The target was a GYD domain-containing protein from Trebonia sp., and the sequence used may represent a single domain of it. The binding site was a largely helical surface with adjoining loops, combining hydrophobic side chains with several charged ones. The binder was a 125-residue nanobody, numbered sequentially along its chain rather than by an antibody convention. All structures and binding effects described here were computed, and none was measured experimentally.

Target sequence: MSTYLYHLVQTPATLAKLIAAPEDRRQTIEPIYKAVGGSVLGFWYGVGGTDVYVLGDLPDDVVATALATRVTSSGAFSSVTTTKLLTVADMLTALGGSAATAAYRAPGEPA

Starting nanobody: QVQLVESGGGSVQAGGSLRLSCAASGSGFFFVAAGWFRQAPGKEREGVAALNDVLGRTYYADSVKGRFTVSLDNAKNTVYLQMNSLKPEDTALYYCAALLFSVFPDPGGDDDYYWGQGTQVTVSA

Structure prediction before any mutation:
């Protein structure tokens, strides 16, 4: 389970459809996240309305990519960017990792 | 808006084969998951076979493993259930269900889950 931020840029066609029939797009995607073993943590629009930001948990990078590629291939967005995020705990481990990095071993080596 | 229409049901003798189809009408969506359920008279509806297209996984009830195959043709927006070595106990009304993600806003979608009306399968001894 990892945390991903999607940044999506809506096309004029998608915005036109939303103006004609406004809907809560967060509610639309929550079943999709559940179906793949994830959950939505947050959903925002950038000021101006063209940018969409979706923060959520997904099982792994492959699932995150599978969703991103299917959404991208749809043509509803001119851009879809996926950012994998570290927790504060992950970052603290990395920052203390001078000793851990020195102990790094290649796959198959004894600990 | 999006409708699931099943076809391919009918009567067949035990040991025979049938292929059920479930066509999703419309455009501007992709399949996340799809599956087949069945209900025999006097029994509860049970899951038969399903796929999750995003996870790349398929699932089968123990009673149909090795005999039934679920598949998806994205070009035709159609989910199939290939049923081989049919038994009288496979007699039921078969339903298609799908989780579709609508790429464009769609005011008609209720949690993006869709159900077909069902197609009858009858297997005689």
């Amino acid at each position: 389970m990892s945390t991903y931020l999607y940044h999506l840029v809506q096309t004029p066609a998608t915005l036109a459809k939303l103006i004609a029939a406004p809907e809560d797009r967060r509610q639309t995607i929550e079943p999709i996240y559940k179906a793949v073993g994830g959950s939505v943590l947050g959903f925002w629009y950038g000021v101006g309305g063209t940018d969409v930001y979706v923060l959520g948990d997904l099982p792994d990078d492959v699932v995150a990519t599978a969703l991103a590629t299917r959404v991208t291939s749809s043509g509803a967005f001119s851009s879809v960017t996926t950012t994998k995020l570290l927790t504060v705990a992950d970052m603290l481990t990395a920052l203390g990792g001078s000793a851990a990095t020195a102990a790094y071993r290649a796959p198959g080596e004894p600990a | 808006q999006v409708q699931l229409v099943e076809s391919g049901g009918g009567s067949v003798q035990a040991g025979g084969s049938l292929r059920l189809s479930c066509a999703a009408s419309g455009s501007g969506f992709f399949f996340v998951a799809a599956g087949w359920f069945r209900q025999a008279p006097g029994k509860e509806r049970e899951g038969v076979a399903a796929l999750n297209d995003v996870l790349g996984r398929t699932y089968y009830a123990d009673s149909v493993k090795g005999r039934f195959t679920v598949s998806l043709d994205n070009a035709k927006n159609t989910v199939y259930l290939q049923m081989n070595s049919l038994k009288p106990e496979d007699t039921a009304l078969y339903y298609c269900a799908a989780l579709l993600f609508s790429v464009f806003p769609d005011p008609g979608g209720d949690d993006d889950y869709y159900w077909g009306q069902g197609t009858q399968v009858t297997v005689s001894a």

In the starting model, the binder's CDR1 met target Ile32, Arg70 and Val71. CDR2 covered target Val36, Val63 and Leu67 and made polar contacts with Ala35 and Arg70. CDR3 ran from target Ile32 past Arg25 to Lys17 and Ala76. Mutations below always refer to the binder, and each step was built on, and compared with, the best design so far.

## Step 1: V54L and V103D

Binder Val54 in CDR2 rested against target Val36 and Leu67. Val103 in CDR3 contacted target Ser74 and Ala76 and formed a backbone hydrogen bond to Arg25. The variant was predicted to bind on par with the starting design, which was retained.

Leu54 additionally reached target Ala66 and Arg70, while Asp103 kept the backbone bond and hydrogen-bonded to Ser74. However, binder Asp53 lost its backbone bond to Arg70, and Leu55 left target Val63. Gains and losses may have cancelled.

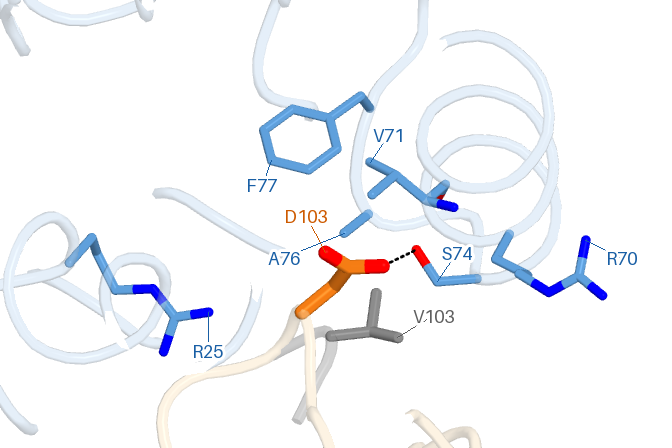
V103D near target Arg25, Ser74, Ala76 and Phe77, with the old side chain in gray, the new one in orange and target residues in blue. The close-ups each come from a single predicted structure, whose polar contacts are dashed; the text goes by what most predictions agree on, which may be fewer bonds.

## Step 2: L99I and D106E

In CDR3, Leu99 lay against target Ile32, and the backbone of Asp106 hydrogen-bonded to target Glu23. The variant showed reduced predicted binding and was discarded.

Ile99 only grazed target Ile32 and Ala35, and Glu106 lost the hydrogen bond. Both substitutions were chemically conservative, but altered branching or length may have spoiled the fit. Their separate effects were not resolved.

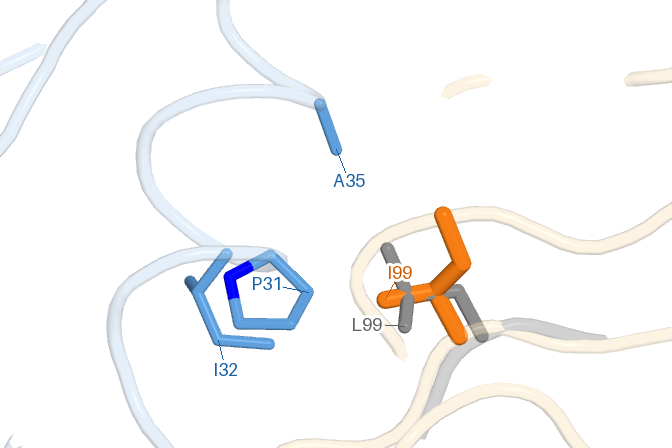
L99I beside target Pro31, Ile32 and Ala35.

## Step 3: D112T

Asp112 in CDR3 made marginal contact with target Thr28 and Ile32. In a word, the predicted binding of D112T was better, and the variant became the best design so far.

Thr112 brushed target Thr28 and Pro31, so the contacts explained little. A small neutral residue may have been easier to accommodate beside this uncharged stretch of helix than a carboxylate, which is costly to remove from water.

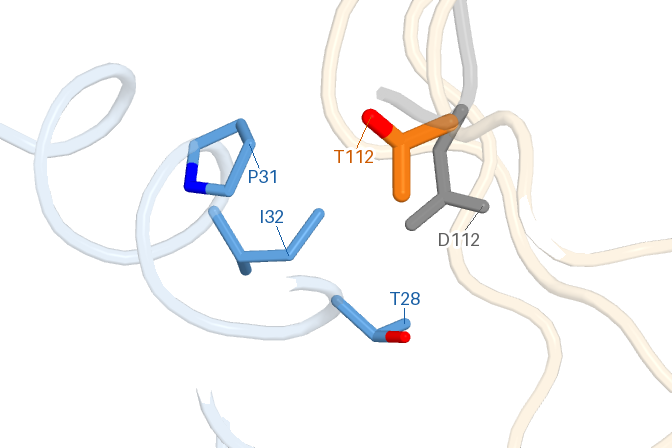
D112T beside target Thr28, Pro31 and Ile32.

## Step 4: V54R

Binder Val54 sat on the hydrophobic side chains of target Val36 and Leu67. Predicted binding with V54R worsened sharply, and the mutation was dropped.

The variant could not be placed reliably on the target. A long, positively charged side chain was probably ill suited to a confined nonpolar patch bordered by target Arg70.

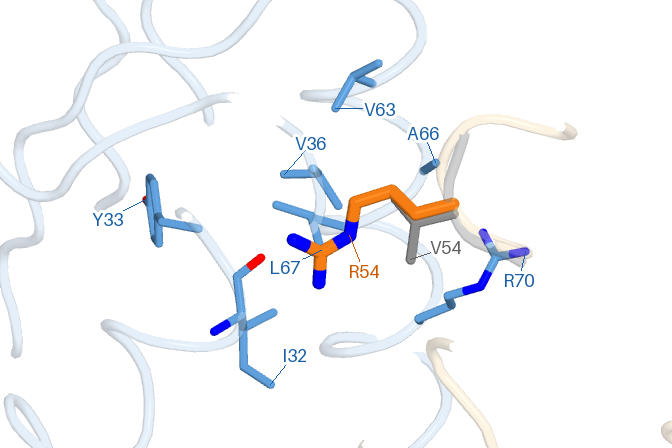
V54R laid onto the earlier design's pose, near target Val36, Leu67 and Arg70.

## Step 5: F30L and F104Y

Phe30 in CDR1 contacted target Arg70 and Val71, and Phe104 in CDR3 contacted target Lys17 and Ala76. The variant was expected to bind more weakly than the best design so far and was not kept.

Leu30 retained Arg70 but no longer reached Val71. Tyr104 added target Thr14, while binder Asp106 lost its backbone bond to Glu23. Either reduced hydrophobic coverage at position 30 or a disturbed CDR3 could have been responsible.

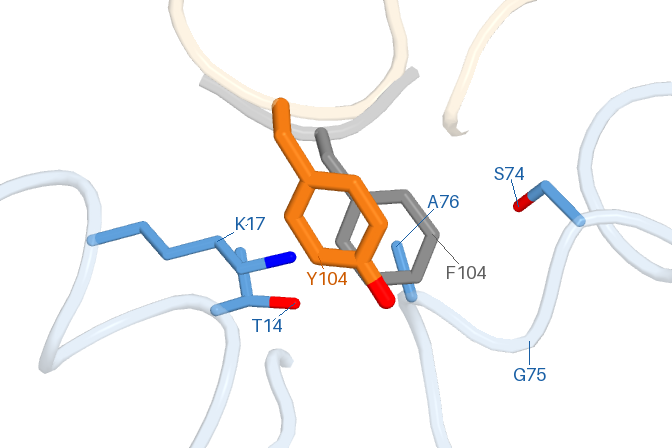
F104Y near target Thr14, Lys17 and Ala76.

## Step 6: L55W

Leu55 in CDR2 nestled against target Val36 and Val63. The L55W variant showed greatly reduced binding in the model and was rejected.

No dependable binding arrangement emerged. Although tryptophan is hydrophobic, its rigid indole ring was presumably too large for the space that leucine had filled.

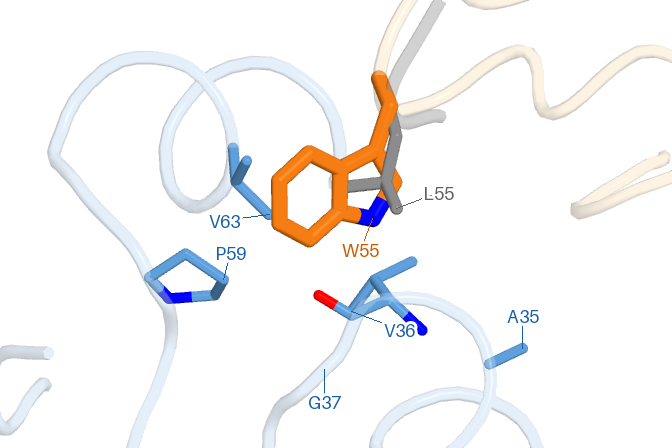
L55W near target Ala35, Val36 and Val63.

## Step 7: D53Y and V103S

Asp53 in CDR2 formed a salt bridge and a backbone hydrogen bond with target Arg70. Binder Val103 bonded through its backbone to target Arg25 and lay against Ser74, Ala76 and Phe77. The prediction for the pair was, in short, worse, and neither mutation was retained.

The backbone bonds survived, but Tyr53 could not form the salt bridge, and Ser103 exchanged nonpolar packing for a hydrogen bond to Ser74. Either loss may have contributed.

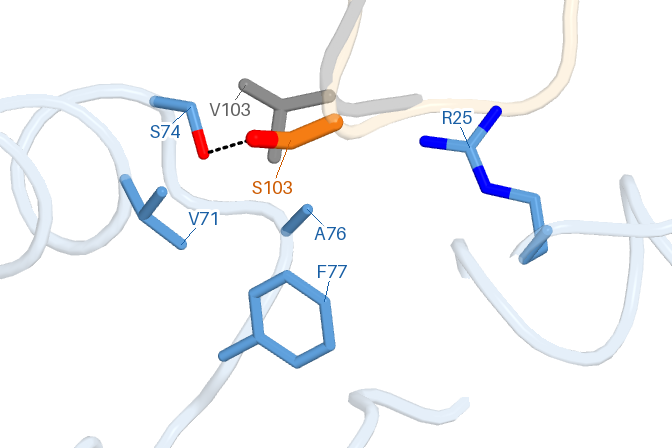
V103S near target Arg25, Ser74, Ala76 and Phe77.

## Step 8: D53E and L99A

Binder Asp53 was paired with target Arg70, and Leu99 covered target Pro31 and Ile32. Computed binding with these mutations fell steeply, so the best design so far stood.

Glu53 preserved the salt bridge and backbone bond, whereas Ala99 had no persistent target contact. This pointed to lost hydrophobic packing at position 99, although a cost from the longer glutamate could not be excluded.

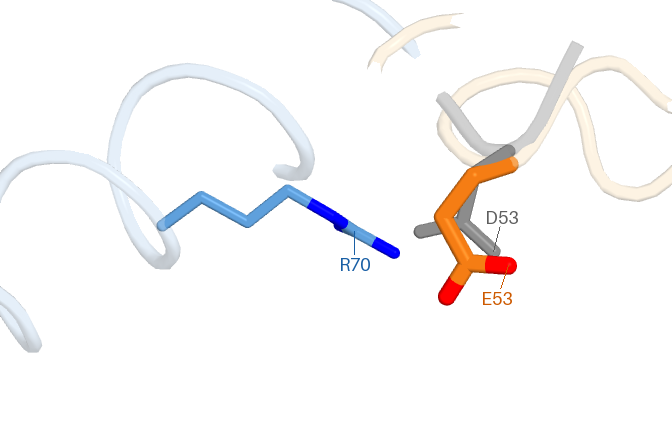
D53E beside target Arg70.

## Step 9: F101N

Phe101 in CDR3 lay across target Thr28, Ile29 and Ile32. The F101N variant was predicted to bind far more weakly than the best design so far and was discarded.

The model gave no well-defined complex. A small polar amide probably could not replace the broad nonpolar face of the ring, suggesting that Phe101 anchored CDR3.

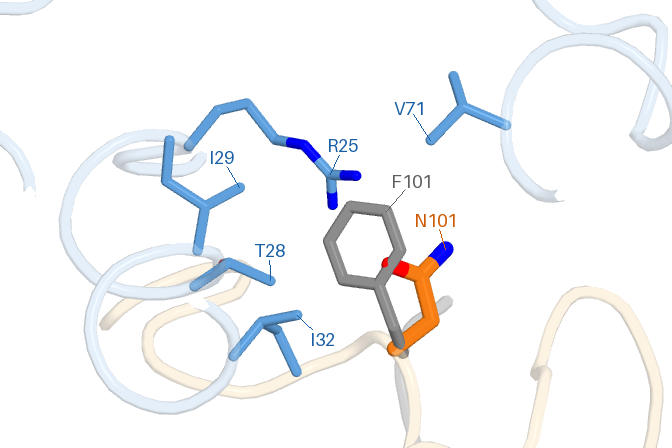
F101N laid onto the earlier design's pose, near target Thr28, Ile29 and Ile32.

## Step 10: L55I

Binder Leu55 contacted target Val36 and Val63. The L55I variant showed reduced computed binding, and leucine was kept.

Ile55 touched the same residues, so the contacts did not explain the decline. Together with L55W, the result suggested a requirement for leucine's particular shape beyond hydrophobicity alone.

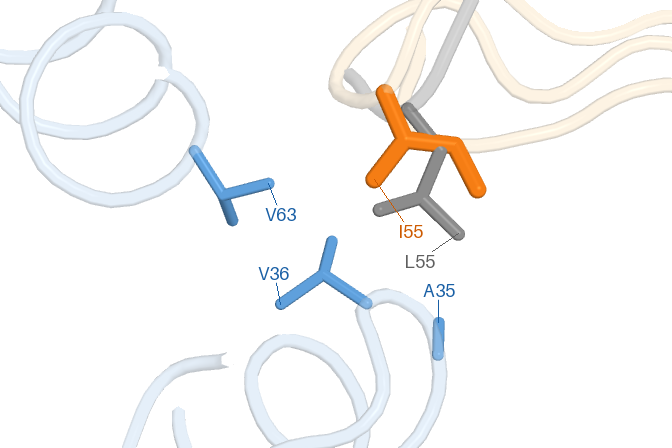
L55I near target Ala35, Val36 and Val63.

## Step 11: G108R and T112D

In CDR3, Gly108 had no lasting target contact, and Thr112 lightly touched target Thr28 and Pro31. The predicted outcome could be summed up as much worse, and the variant was set aside.

Neither new residue engaged the target consistently. T112D reversed the favorable mutation of step 3, and replacing glycine may also have restricted the loop's conformation, but the share of each remained unknown.

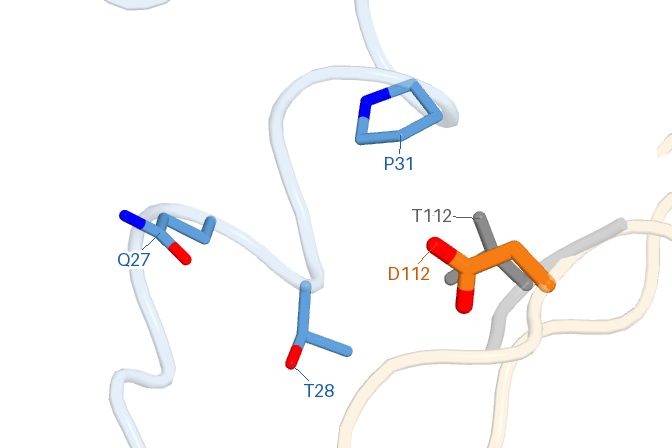
T112D near target Gln27, Thr28 and Pro31.

## Step 12: G28F and F104G

Binder Gly28 in CDR1 made no stable contact, while Phe104 rested on target Lys17 and Ala76. Predicted binding with the pair improved, and both mutations were carried forward.

Phe28 did not settle on the target, but Gly104 formed a backbone hydrogen bond to Glu23. Binder Phe29 gained target Ser74 and Ala76, and Phe30 gained Ser74. Meanwhile, binder Phe101 left target Thr28 and Ile29, and Val103 lost its backbone bond to Arg25. Removing the ring at position 104 may have made room for CDR1, although neither mutation was tested alone.

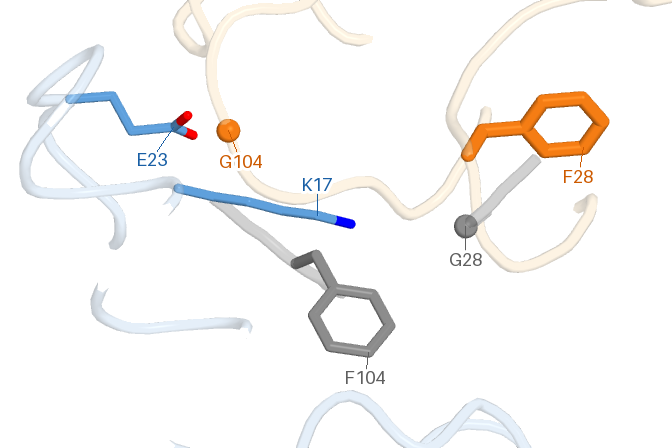
F104G and G28F, with the old binder laid onto the new pose and target Lys17 and Glu23 drawn.

## Step 13: F29N

Binder Phe29 in CDR1 now contacted target Ser74 and Ala76. The F29N variant was expected to bind about as well as the best design so far and was not adopted.

Asn29 kept only Ser74. Binder Phe101 gained target Val71 and Val103 gained Ala76 and Phe77, while Gly104 lost its bond to Glu23. The ring at position 29 appeared dispensable, perhaps because neighboring residues compensated.

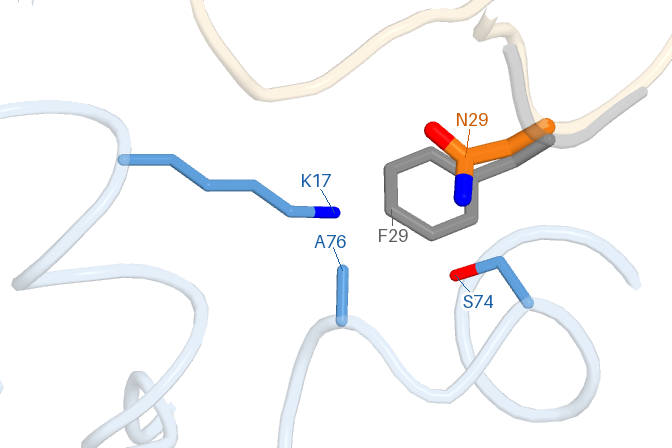
F29N near target Lys17, Ser74 and Ala76.

## Step 14: F29H and D53Q

Binder Phe29 touched target Ser74 and Ala76, and Asp53 held its salt bridge and backbone bond with Arg70. The variant showed essentially unchanged predicted binding and was not carried forward.

His29 preserved the contacts of phenylalanine, Gln53 lay against Arg70 and hydrogen-bonded to it, and binder Pro105 lost target Ala21. A neutral polar partner for Arg70 thus seemed adequate, at least in this combination.

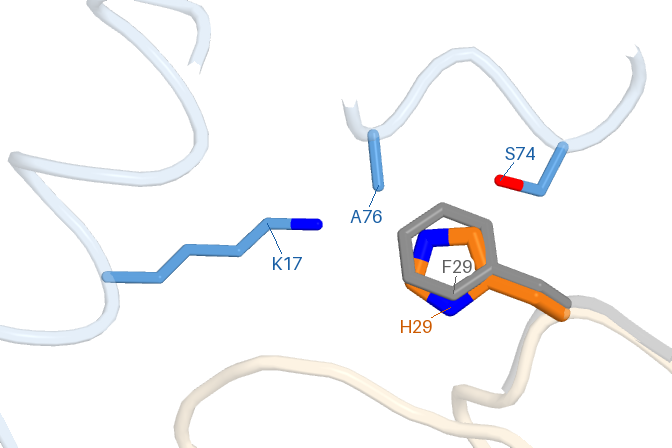
F29H near target Lys17, Ser74 and Ala76.

## Step 15: G109R

Gly109 in CDR3 had no regular contact with the target. In a word, the predicted effect of G109R was neutral, and glycine was retained.

Arg109 only skimmed target Thr28. It probably remained mostly in solvent, where its size and charge mattered little.

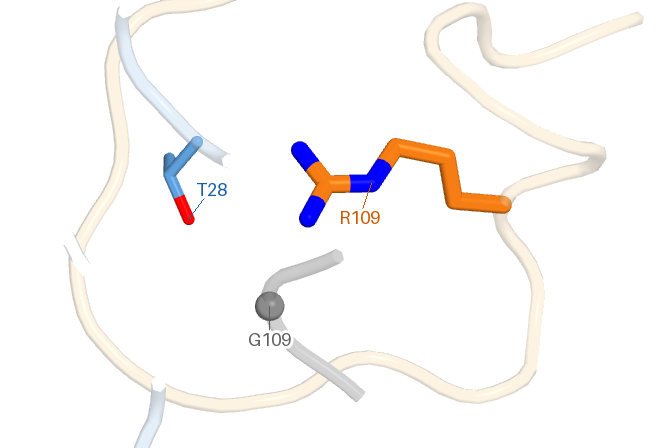
G109R near target Thr28, with the old binder laid onto the new pose.

## Step 16: V54F

Binder Val54 lay against target Val36, Ala66 and Leu67. Modelled binding with V54F worsened greatly, and the mutation was rejected.

Phe54 added target Arg70, and binder Phe31 gained a backbone bond to that residue. As in step 1, however, Asp53 lost its backbone bond and Leu55 lost Val63. The rigid ring probably displaced CDR2 at a greater cost than the more flexible leucine.

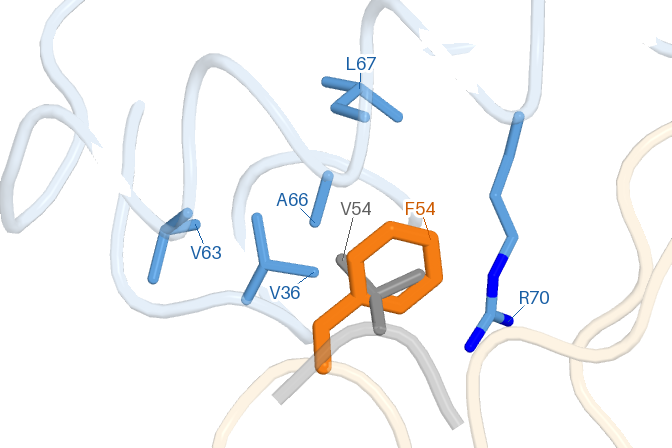
V54F among target Val36, Val63, Ala66, Leu67 and Arg70.

## Step 17: F29I and D106T

Binder Phe29 contacted target Ser74 and Ala76, whereas Asp106 no longer had a stable target contact. The variant was predicted to bind more strongly than the best design so far, and both mutations were kept.

Ile29 only grazed Ser74, and Thr106 made no steady contact. The gains appeared nearby, where binder Ser27 reached target Lys17 and Phe28 reached Ala13 and Lys17. Isoleucine may have let CDR1 settle differently, and removing a negative charge near target Glu23 may have helped, but these contributions were not separated.

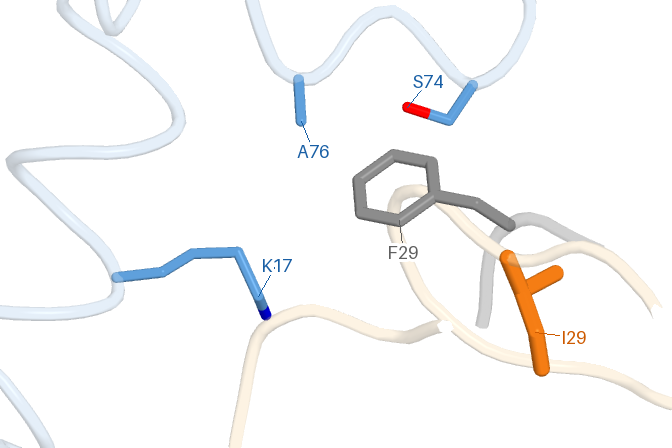
F29I near target Lys17, Ser74 and Ala76.

## The final design

The best design overall came from step 17 and carried G28F, F29I, F104G, D106T and D112T. It had a confidently modelled interface and was predicted to bind far better than the starting nanobody.

Final nanobody: QVQLVESGGGSVQAGGSLRLSCAASGSFIFFVAAGWFRQAPGKEREGVAALNDVLGRTYYADSVKGRFTVSLDNAKNTVYLQMNSLKPEDTALYYCAALLFSVGPTPGGDDTYYWGQGTQVTVSA

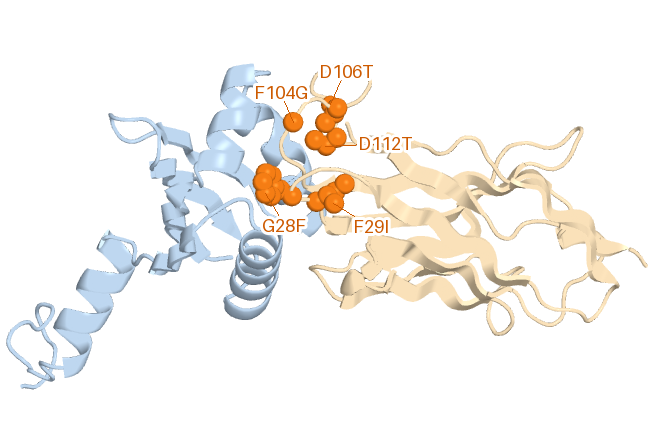
The whole final complex, with the target in pale blue, the binder in pale orange and side chains that differ from the start as orange spheres.

## What the predictions favored

The predictions favored closely fitted hydrophobic side chains on the target's helices. Binder Val54 and Leu55 suited the patch formed by target Val36, Val63, Ala66 and Leu67, while Leu99 and Phe101 covered target Ile32. In the final CDR1, Phe30 lay against target Arg70, Val71 and Ser74, and Phe28 spanned Ala13, Lys17 and Ser74 to Ala76.

Polar contacts surrounded this packing. Binder Asp53 paired with target Arg70, though glutamine appeared tolerable. Binder Ser27 hydrogen-bonded to target Lys17 and Asn52 to the backbone of Ala35, while the backbones of Ser102 and Gly104 bonded to target Arg25 and Glu23, respectively. Threonine was favored over aspartate at position 112. Gly104 was favored together with Phe28, and Ile29 together with Thr106, whereas positions 29 and 109 also tolerated polar substitutions.

The predictions argued against arginine or an aromatic ring at position 54, tryptophan or isoleucine at 55, a small polar residue at 101 and, less certainly, any replacement that weakened the packing of Leu99 or Phe30.